Target, a TetR-family transcriptional regulator: MAETSPARERTRREIEQQAMALFASKGYSATSLQDIATAAGCSKATVLYHFNGKAAVLAAVLAPSQQALKDVVAEASQLPPAEAQELAITRFSALAVELRGLIAVLQDVLPTMEEMPEFADLVADGIELTHILAGRGADRLEQEIAKFAINGLLGECRHPDGRSDEELRELCDTAFRRLLRPPPTP

Starting design, a 68-residue minibinder: SDQAAYDATKAQIVAVLRQLAELDKREDKPGEETPEEAAERERQQREARARLARLKELSRELWRRISQ

A model of the two together, with the target as the first chain:
């Protein structure tokens, strides 16, 4: 018999919250389903009732990041290349500030995420963001520089010791503007 | 060389992460294992997690040496 919608939602959110904390502190691969269940105050069977495995729990934890990335890519795709690049720089910088806790969760899983079907859309949108930041039509070197900049800035977001939100935003914005070239004029 | 050791260590980390992903998939389906199979899976998970921790420490040490 299914729980009522409010109680089921509360349990699901508690599992997500505890999983996020464990993934951030121990890493995704080092965290077991039993660890999550214990932290959430429920059984492993209860976790599996709400999620189809540990990868599904991670997908739920990353859902806000996935949606935010999808929104940026969708909006940028409607703009000329220079405007799309500008939008992507501004939105990445804002998301870095807002989501720096979730970026720590990503550290452990990034090497294998491309191989996890649960994250196919996130990976595809990340690749598209890189193309937008590089400037649509940019050559391979410019695309590699954009990838380098993104990876470096994600690392800084994980450990923003002593930086205010404004300092981190300014770092992201300045780094992109120094490393990325405007796309060619049509 | 330290660069070659670092590259090899990173490859081993990826291999262990893939091993853990496969073991996790088996744990996601508890009714598909006998108690003996579950115990062996748990042993393999413990060993893989311990190896992962050791490889991560080695990776950090090699990176420090390369960066000097």
């Amino acid at each position: 018999m299914a729980e009522t919608s409010p109680a089921r939602e509360r349990t699901r959110r508690e599992i997500e919250q505890q999983a996020m904390a464990l993934f951030a502190s121990k890493g995704y691969s080092a965290t077991s389903l039993q660890d999550i269940a214990t932290a959430a105050g429920c059984s492993k069977a209860t976790v599996l009732y709400h999620f189809n495995g540990k990868a599904a729990v991670l997908a739920a934890v990353l859902a806000p990041s996935q949606q935010a990335l999808k929104d940026v890519v969708a909006e940028a795709s409607q703009l000329p290349p220079a405007e799309a690049q500008e939008l992507a720089i501004t939105r990445f910088s804002a998301l870095a500030v807002e989501l720096r806790g979730l970026i720590a969760v990503l550290q452990d899983v990034l090497p294998t995420m491309e191989e996890m079907p649960e994250f196919a859309d996130l990976v595809a949108d990340g690749i598209e963001l890189t193309h937008i930041l590089a400037g649509r039509g940019a050559d391979r070197l410019e695309q590699e520089i954009a990838k380098f900049a993104i990876n470096g800035l994600l690392g800084e977001c994980r450990h923003p010791d002593g930086r205010s939100d404004e300092e981190l935003r300014e770092l992201c914005d300045t780094a992109f503007r120094r490393l990325l070239r405007p796309p060619p004029t049509p | 060389s330290d660069q070659a050791a670092y590259d090899a260590t990173k490859a081993q980390i990826v291999a262990v992460l893939r091993q853990l992903a496969e073991l996790d998939k088996r744990e996601d389906k508890p009714g598909e294992e006998t108690p003996e199979e579950a115990a062996e899976r748990e042993r393999q998970q413990r060993e893989a997690r311990a190896r992962l921790a050791r490889l991560k420490e080695l990776s950090r040490e090699l990176w420090r040496r390369i960066s000097q």

The site centres on two stretches of the target, S29 to L33 and K44 to K54, which offer small polar residues, backbone groups, leucines and lysines. Target D108, P111 and E115 form a further patch. The binder meets this surface with helix 1, helix 2 and the loop between them. At the start, binder R18, D24, E27 and K56 form salt bridges with target E115, K54, K44 and D108, respectively.

All structures and changes in binding here are computational predictions, unconfirmed by measurement. Each swap is made in the binder, on the current lead, meaning the best design so far.

## Variant 1: A21L

Binder A21, in helix 1, has no consistent contact with the target. Computationally, the binder carrying A21L binds very unfavorably compared with the starting design, and the swap is dropped. The variant cannot be placed reliably on the target. Leucine may be too bulky for a space that accommodates alanine.

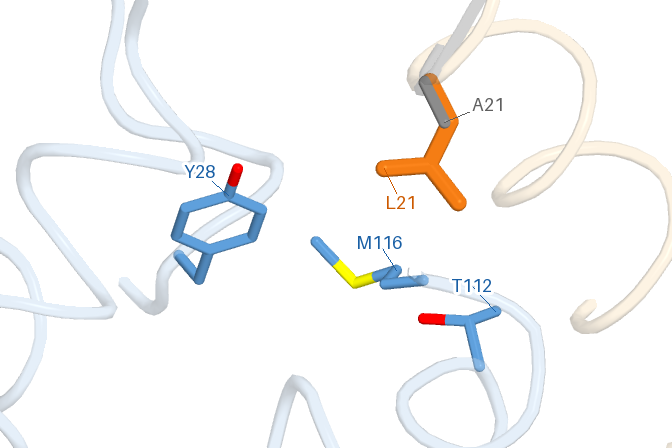
A21L overlaid on the earlier pose, with the old side chain gray, the new one orange and target Y28, T112 and M116 blue. Throughout, dashed lines are the polar contacts of just the one model drawn; the text follows the consensus of the predictions, so the two can differ.

## Variant 2: K29R

K29R exchanges one positive side chain for another at a binder loop position with no steady target partner. The variant's predicted affinity is about maintained, and the lead keeps lysine. Arginine finds no partner either, which probably explains the lack of effect.

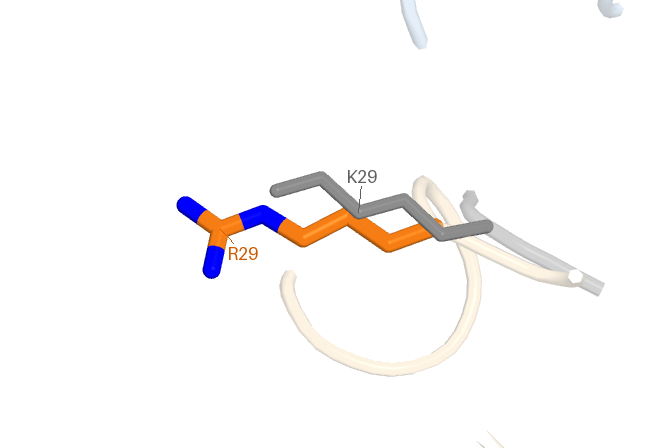
K29R, with no target residue near enough to be drawn.

## Variant 3: R49A

Binder R49, in helix 2, hydrogen-bonds to the backbone of target S29 and rests against target A30 and S32, close to the like charge of target K54. The R49A variant's modelled grip is far looser than before, so arginine stays. No dependable binding pose emerges. Alanine has neither the reach nor the hydrogen-bond donors of arginine, and that loss likely outweighs any relief from charge repulsion.

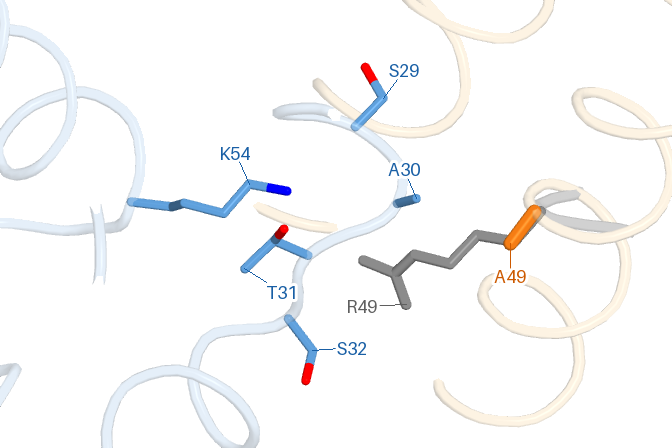
R49A overlaid on the earlier pose, with target S29, A30, T31, S32 and K54.

## Variant 4: Q45M

Binder Q45 sits in helix 2 without a lasting target contact. Under Q45M, the computed affinity moves sharply downward, and the swap is discarded. The binder's placement becomes uncertain. A polar amide has given way to a hydrophobic side chain, but the contacts do not explain why this costs so much.

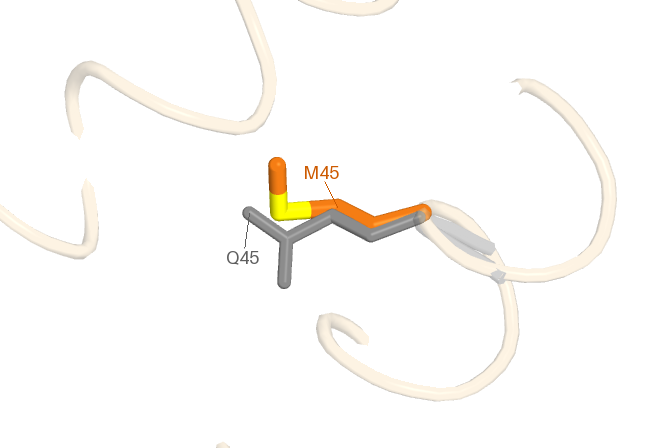
Q45M overlaid on the earlier pose, with no target residue close enough to show.

## Variant 5: K56A

K56A removes the helix 2 lysine that pairs with target D108. Computationally, this binder compares unfavorably with the current lead, which keeps K56. The variant has no well-defined pose, suggesting that the salt bridge helps position the starting design.

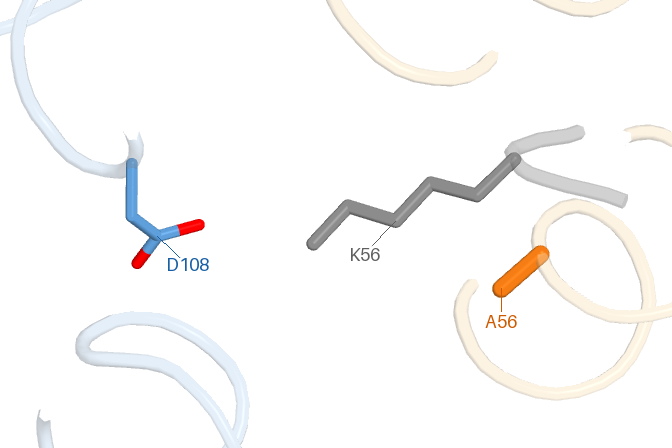
K56A beside target D108.

## Variant 6: D28I

Binder D28, in the loop, lies against target G53 and hydrogen-bonds to the backbone of target K54. The D28I variant's predicted affinity increases greatly, and it becomes the current lead.

The binder shifts, I28 settles against target N52, and binder P30 loses contact with target L48. A branched hydrophobic side chain may suit this spot because it covers the surface without the cost of stripping water from a carboxylate. The gain could also owe something to the adjusted pose.

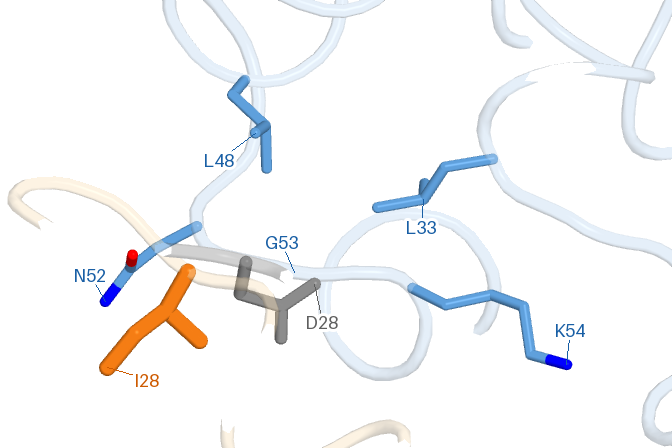
D28I among target L33, L48, N52, G53 and K54.

## Variant 7: R49H

In the new lead, binder R49 hydrogen-bonds to the backbones of target S29 and T31 while still touching target A30 and S32. The R49H variant's predicted grip is much looser than before, and the lead is unchanged.

Histidine keeps the packing but loses the hydrogen bonds. The pose shifts, bringing binder L17, D24 and K29 against target S29, K54 and N52, respectively, without making up the loss. Together with R49A, this points to arginine's bonds to the target backbone as its likely main contribution.

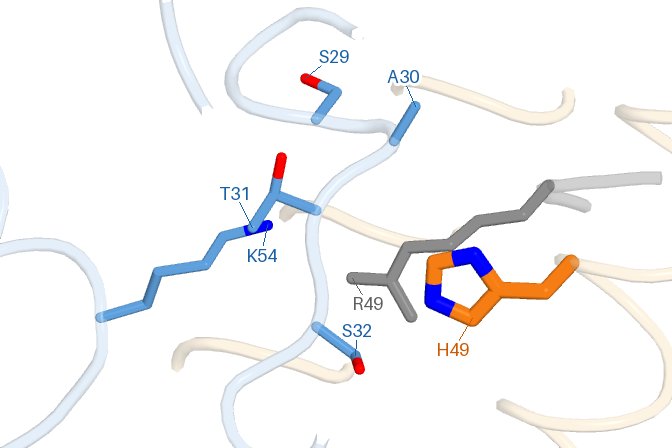
R49H with target S29, A30, T31, S32 and K54.

## Variant 8: E27Q

Binder E27, in the loop, lies against target L33 and K44 and forms a salt bridge with that lysine. Under E27Q, the modelled affinity moves steeply downward, so glutamate is retained. The binder adopts a different pose in which Q27 has no steady partner. Glutamine is nearly the same size but neutral, which suggests that the charge anchors the loop.

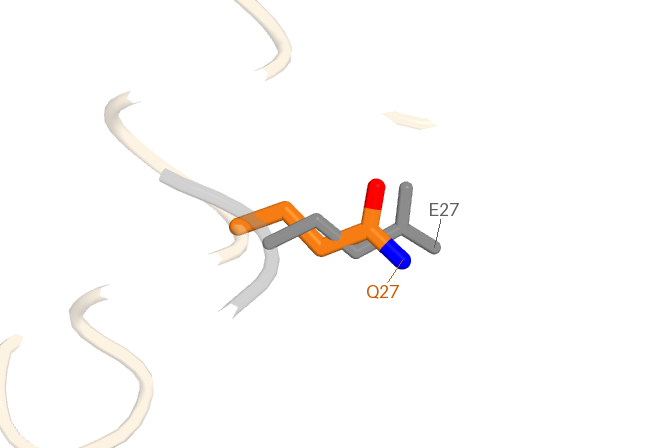
E27Q, with the old binder overlaid on the new pose and no target residue near enough to draw.

## Variant 9: K10E

K10E reverses the charge of a helix 1 residue that makes no regular target contact. Computationally, the variant binds less favorably than the current lead and is set aside. It sits in a different pose, with E10 just grazing target I127 and H131. An altered charge balance may favor another orientation, though these faint contacts do not establish a cause.

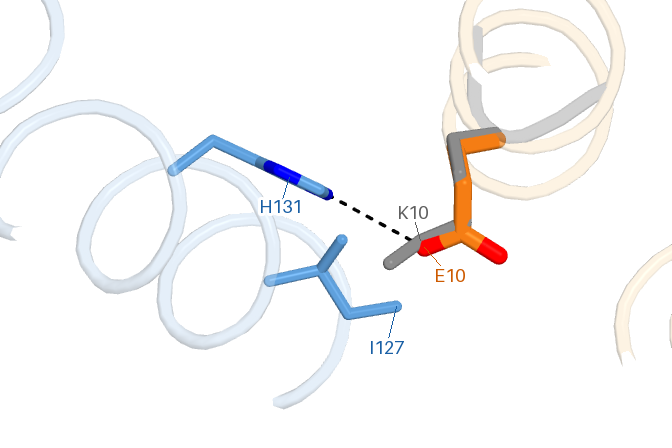
K10E with target I127 and H131, the old binder overlaid on the new pose.

## Variant 10: L17A

Binder L17, in helix 1, touches target P111 in the starting design and target D108 in the current lead. The L17A variant's computed affinity increases, and it becomes the lead, now carrying L17A/D28I.

A17 only brushes target S29 and T112, but the pose shifts and binder L52 comes to rest on target S29 and A30. Removing a bulky hydrophobic group from beside a charged target residue plausibly lets helix 2 sit closer. The benefit may therefore arise away from the swapped position.

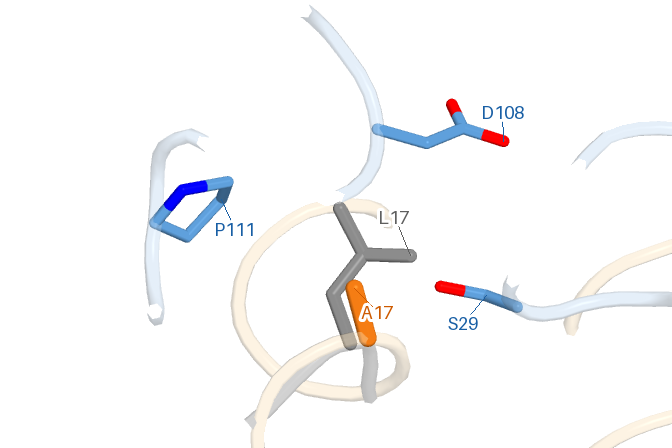
L17A with target S29, D108 and P111.

## Variant 11: K25P

Binder K25 lies near the end of helix 1 and has no stable contact with the target. The K25P variant's expected grip is far looser than before, and the swap is dropped. No reliable pose is found. Proline lacks a backbone amide hydrogen and restricts backbone angles, so it may distort the helix end and misplace the binding loop that follows.

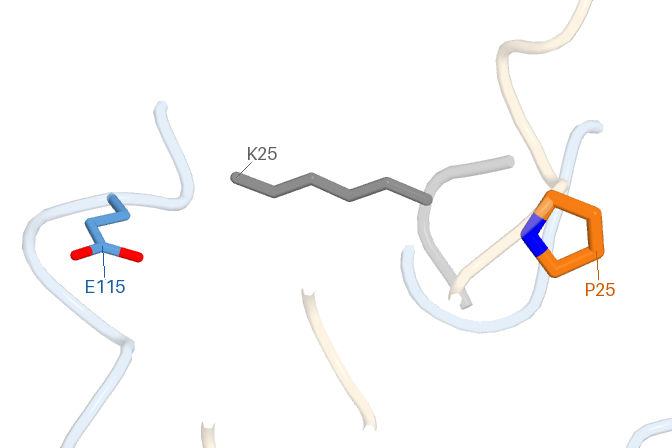
K25P overlaid on the earlier pose, with target E115.

## Variant 12: I28Y

Binder I28 rests against target N52. Under I28Y, the predicted affinity moves downward, so isoleucine stays. Tyrosine still touches target N52, but the backbone hydrogen bond between that residue and binder K29, present in the lead, disappears. The large ring may push the loop out of position in a way that the more compact isoleucine does not.

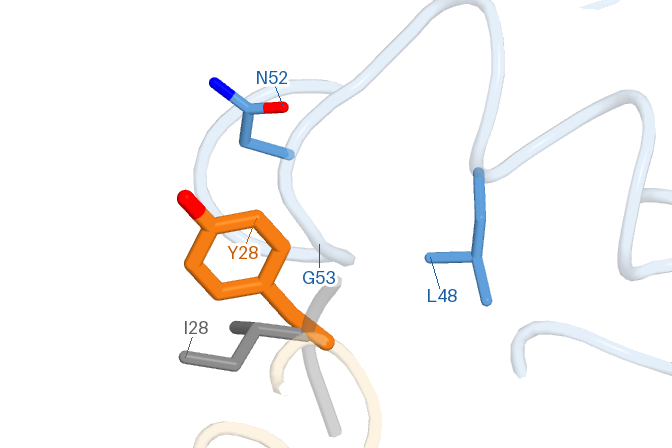
I28Y with target L48, N52 and G53.

## Variant 13: E42D

Binder E42, in helix 2, forms a salt bridge with target K44 in the current lead. Computationally, the binder carrying E42D binds comparably, and the lead keeps glutamate. The shorter aspartate only just reaches the lysine. This bridge therefore seems dispensable, perhaps because binder E27 also pairs with target K44.

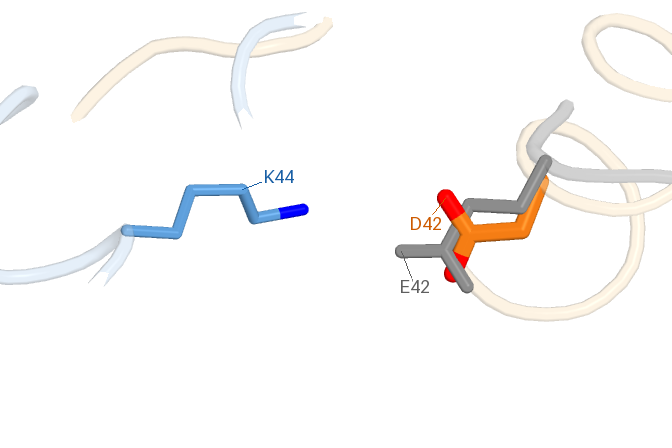
E42D beside target K44.

## Variant 14: K29R

K29R returns in a changed setting, since binder K29 now leans on target L48 and makes a backbone hydrogen bond to target N52. The variant's modelled affinity is again about maintained, and the swap is not carried forward.

Arginine keeps the bond to target N52, hydrogen-bonds to the backbones of target L48 and Y49, and lies against that tyrosine. Binder D24 also gains packing against target K54. The added contacts bring no clear benefit, possibly because ordering and desolvating a flexible side chain offsets them.

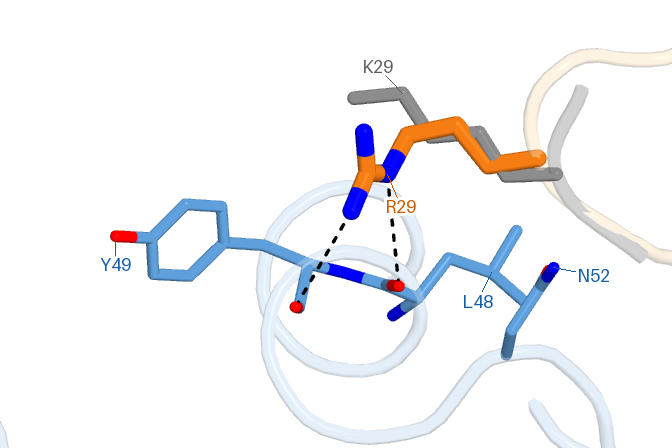
K29R with target L48, Y49 and N52.

## Variant 15: L20I

Binder L20, in helix 1, sits against target S29. The L20I variant's predicted grip is not appreciably tighter or looser than before, so leucine remains. Isoleucine preserves the contact, and binder D24 picks up packing against target K54. The position appears to accept either branching pattern in a hydrophobic side chain of this size.

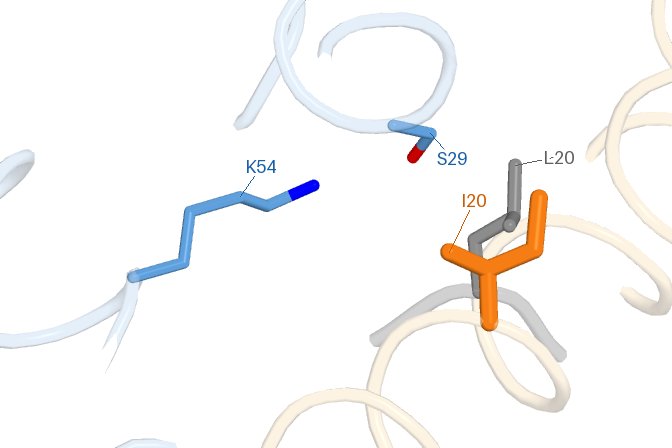
L20I with target S29 and K54.

## Variant 16: L20Q

L20Q puts a polar amide in place of the same leucine beside target S29. Under this swap, the computed affinity moves far downward, and the lead stands. The variant has no trustworthy pose. Since leucine and isoleucine both serve, nonpolar character is the likely requirement, whether for covering the target or for holding the binder's own helices together.

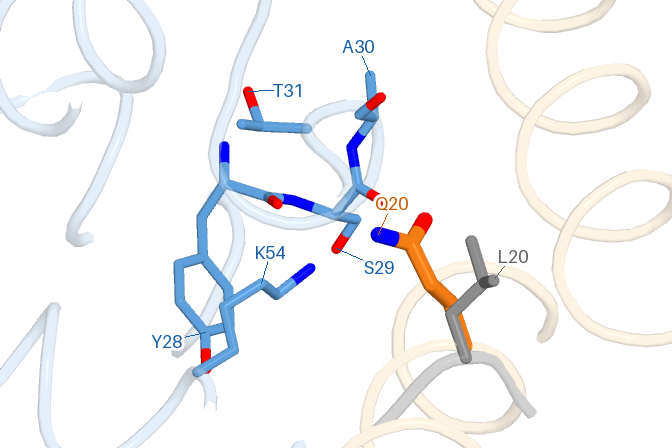
L20Q overlaid on the earlier pose, with target Y28, S29, A30, T31 and K54.

## Variant 17: E27D

E27D shortens the loop glutamate that touches target L33 and bridges to target K44, while preserving its charge. Computationally, this binder compares very unfavorably with the current lead and is discarded. Its position on the target is unresolved. Read alongside E27Q, the result suggests that this position needs both a negative charge and enough length to deliver it.

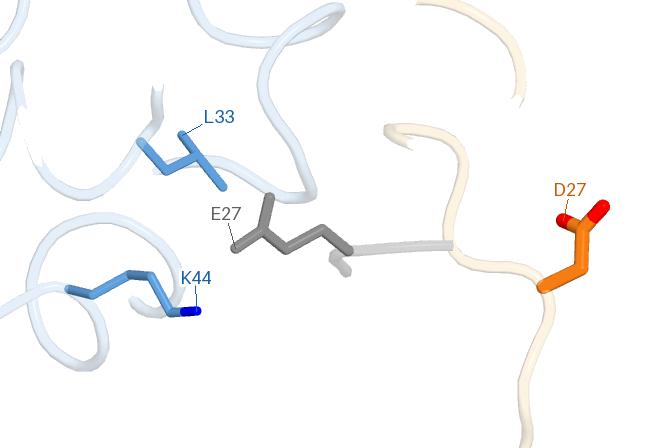
E27D overlaid on the earlier pose, with target L33 and K44.

## Variant 18: K29L

K29L removes the charge from the loop residue that contacts target L48 and N52. The variant's predicted affinity is essentially maintained, and the lead keeps lysine. Leucine retains both the packing against target L48 and the backbone hydrogen bond to target N52. Lysine, arginine and leucine all preserve that bond, which may be why they fare alike.

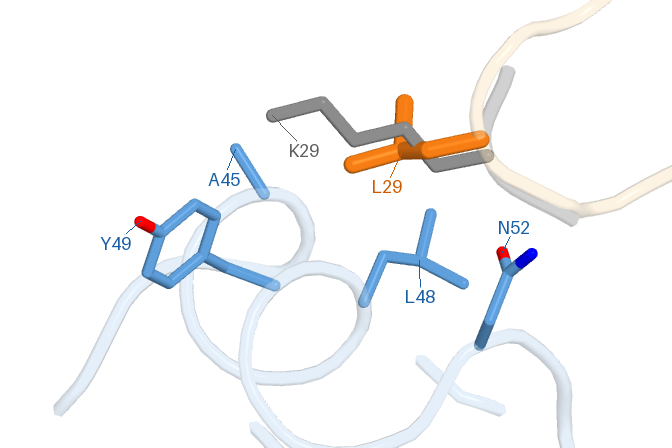
K29L with target A45, L48, Y49 and N52.

## The final design

The best design overall carries L17A/D28I: SDQAAYDATKAQIVAVARQLAELDKREIKPGEETPEEAAERERQQREARARLARLKELSRELWRRISQ

It is predicted to bind far better than the starting design, and its interface is modelled with confidence.

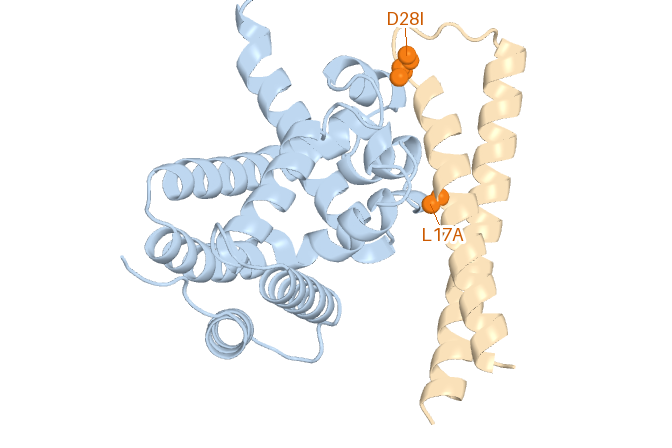
The whole final complex, with the target pale blue, the binder pale orange and the side chains changed by L17A/D28I as orange spheres.

## What this target wants from a binder

The predictions favor two polar anchors. One is arginine at binder position 49, bonding to the backbones of target S29 and T31. The other is glutamate at binder position 27, lying against target L33 and pairing with target K44. Neither tolerates the replacements tried, even the closely related glutamine and aspartate at position 27.

Around these anchors, the models prefer nonpolar side chains of suitable size on the binder: isoleucine over aspartate or tyrosine at 28, against target N52, and leucine or isoleucine at 20, against target S29. Alanine is favored over leucine at 17, apparently letting binder L52 reach target S29 and A30.

Binder position 29 accepts lysine, arginine or leucine, each with a backbone bond to target N52, and position 42 accepts either acidic residue. Binder D24 retains its salt bridge to target K54, though no swap tests its importance. Binder K56 matters in the starting design, but its bridge to target D108 is absent from the final interface.

The predictions argue against glutamine at binder position 20 and against A21L, Q45M, K10E and K25P. Those last four all replace residues with no steady target contact, so the lack of a contact does not make a position safe to change.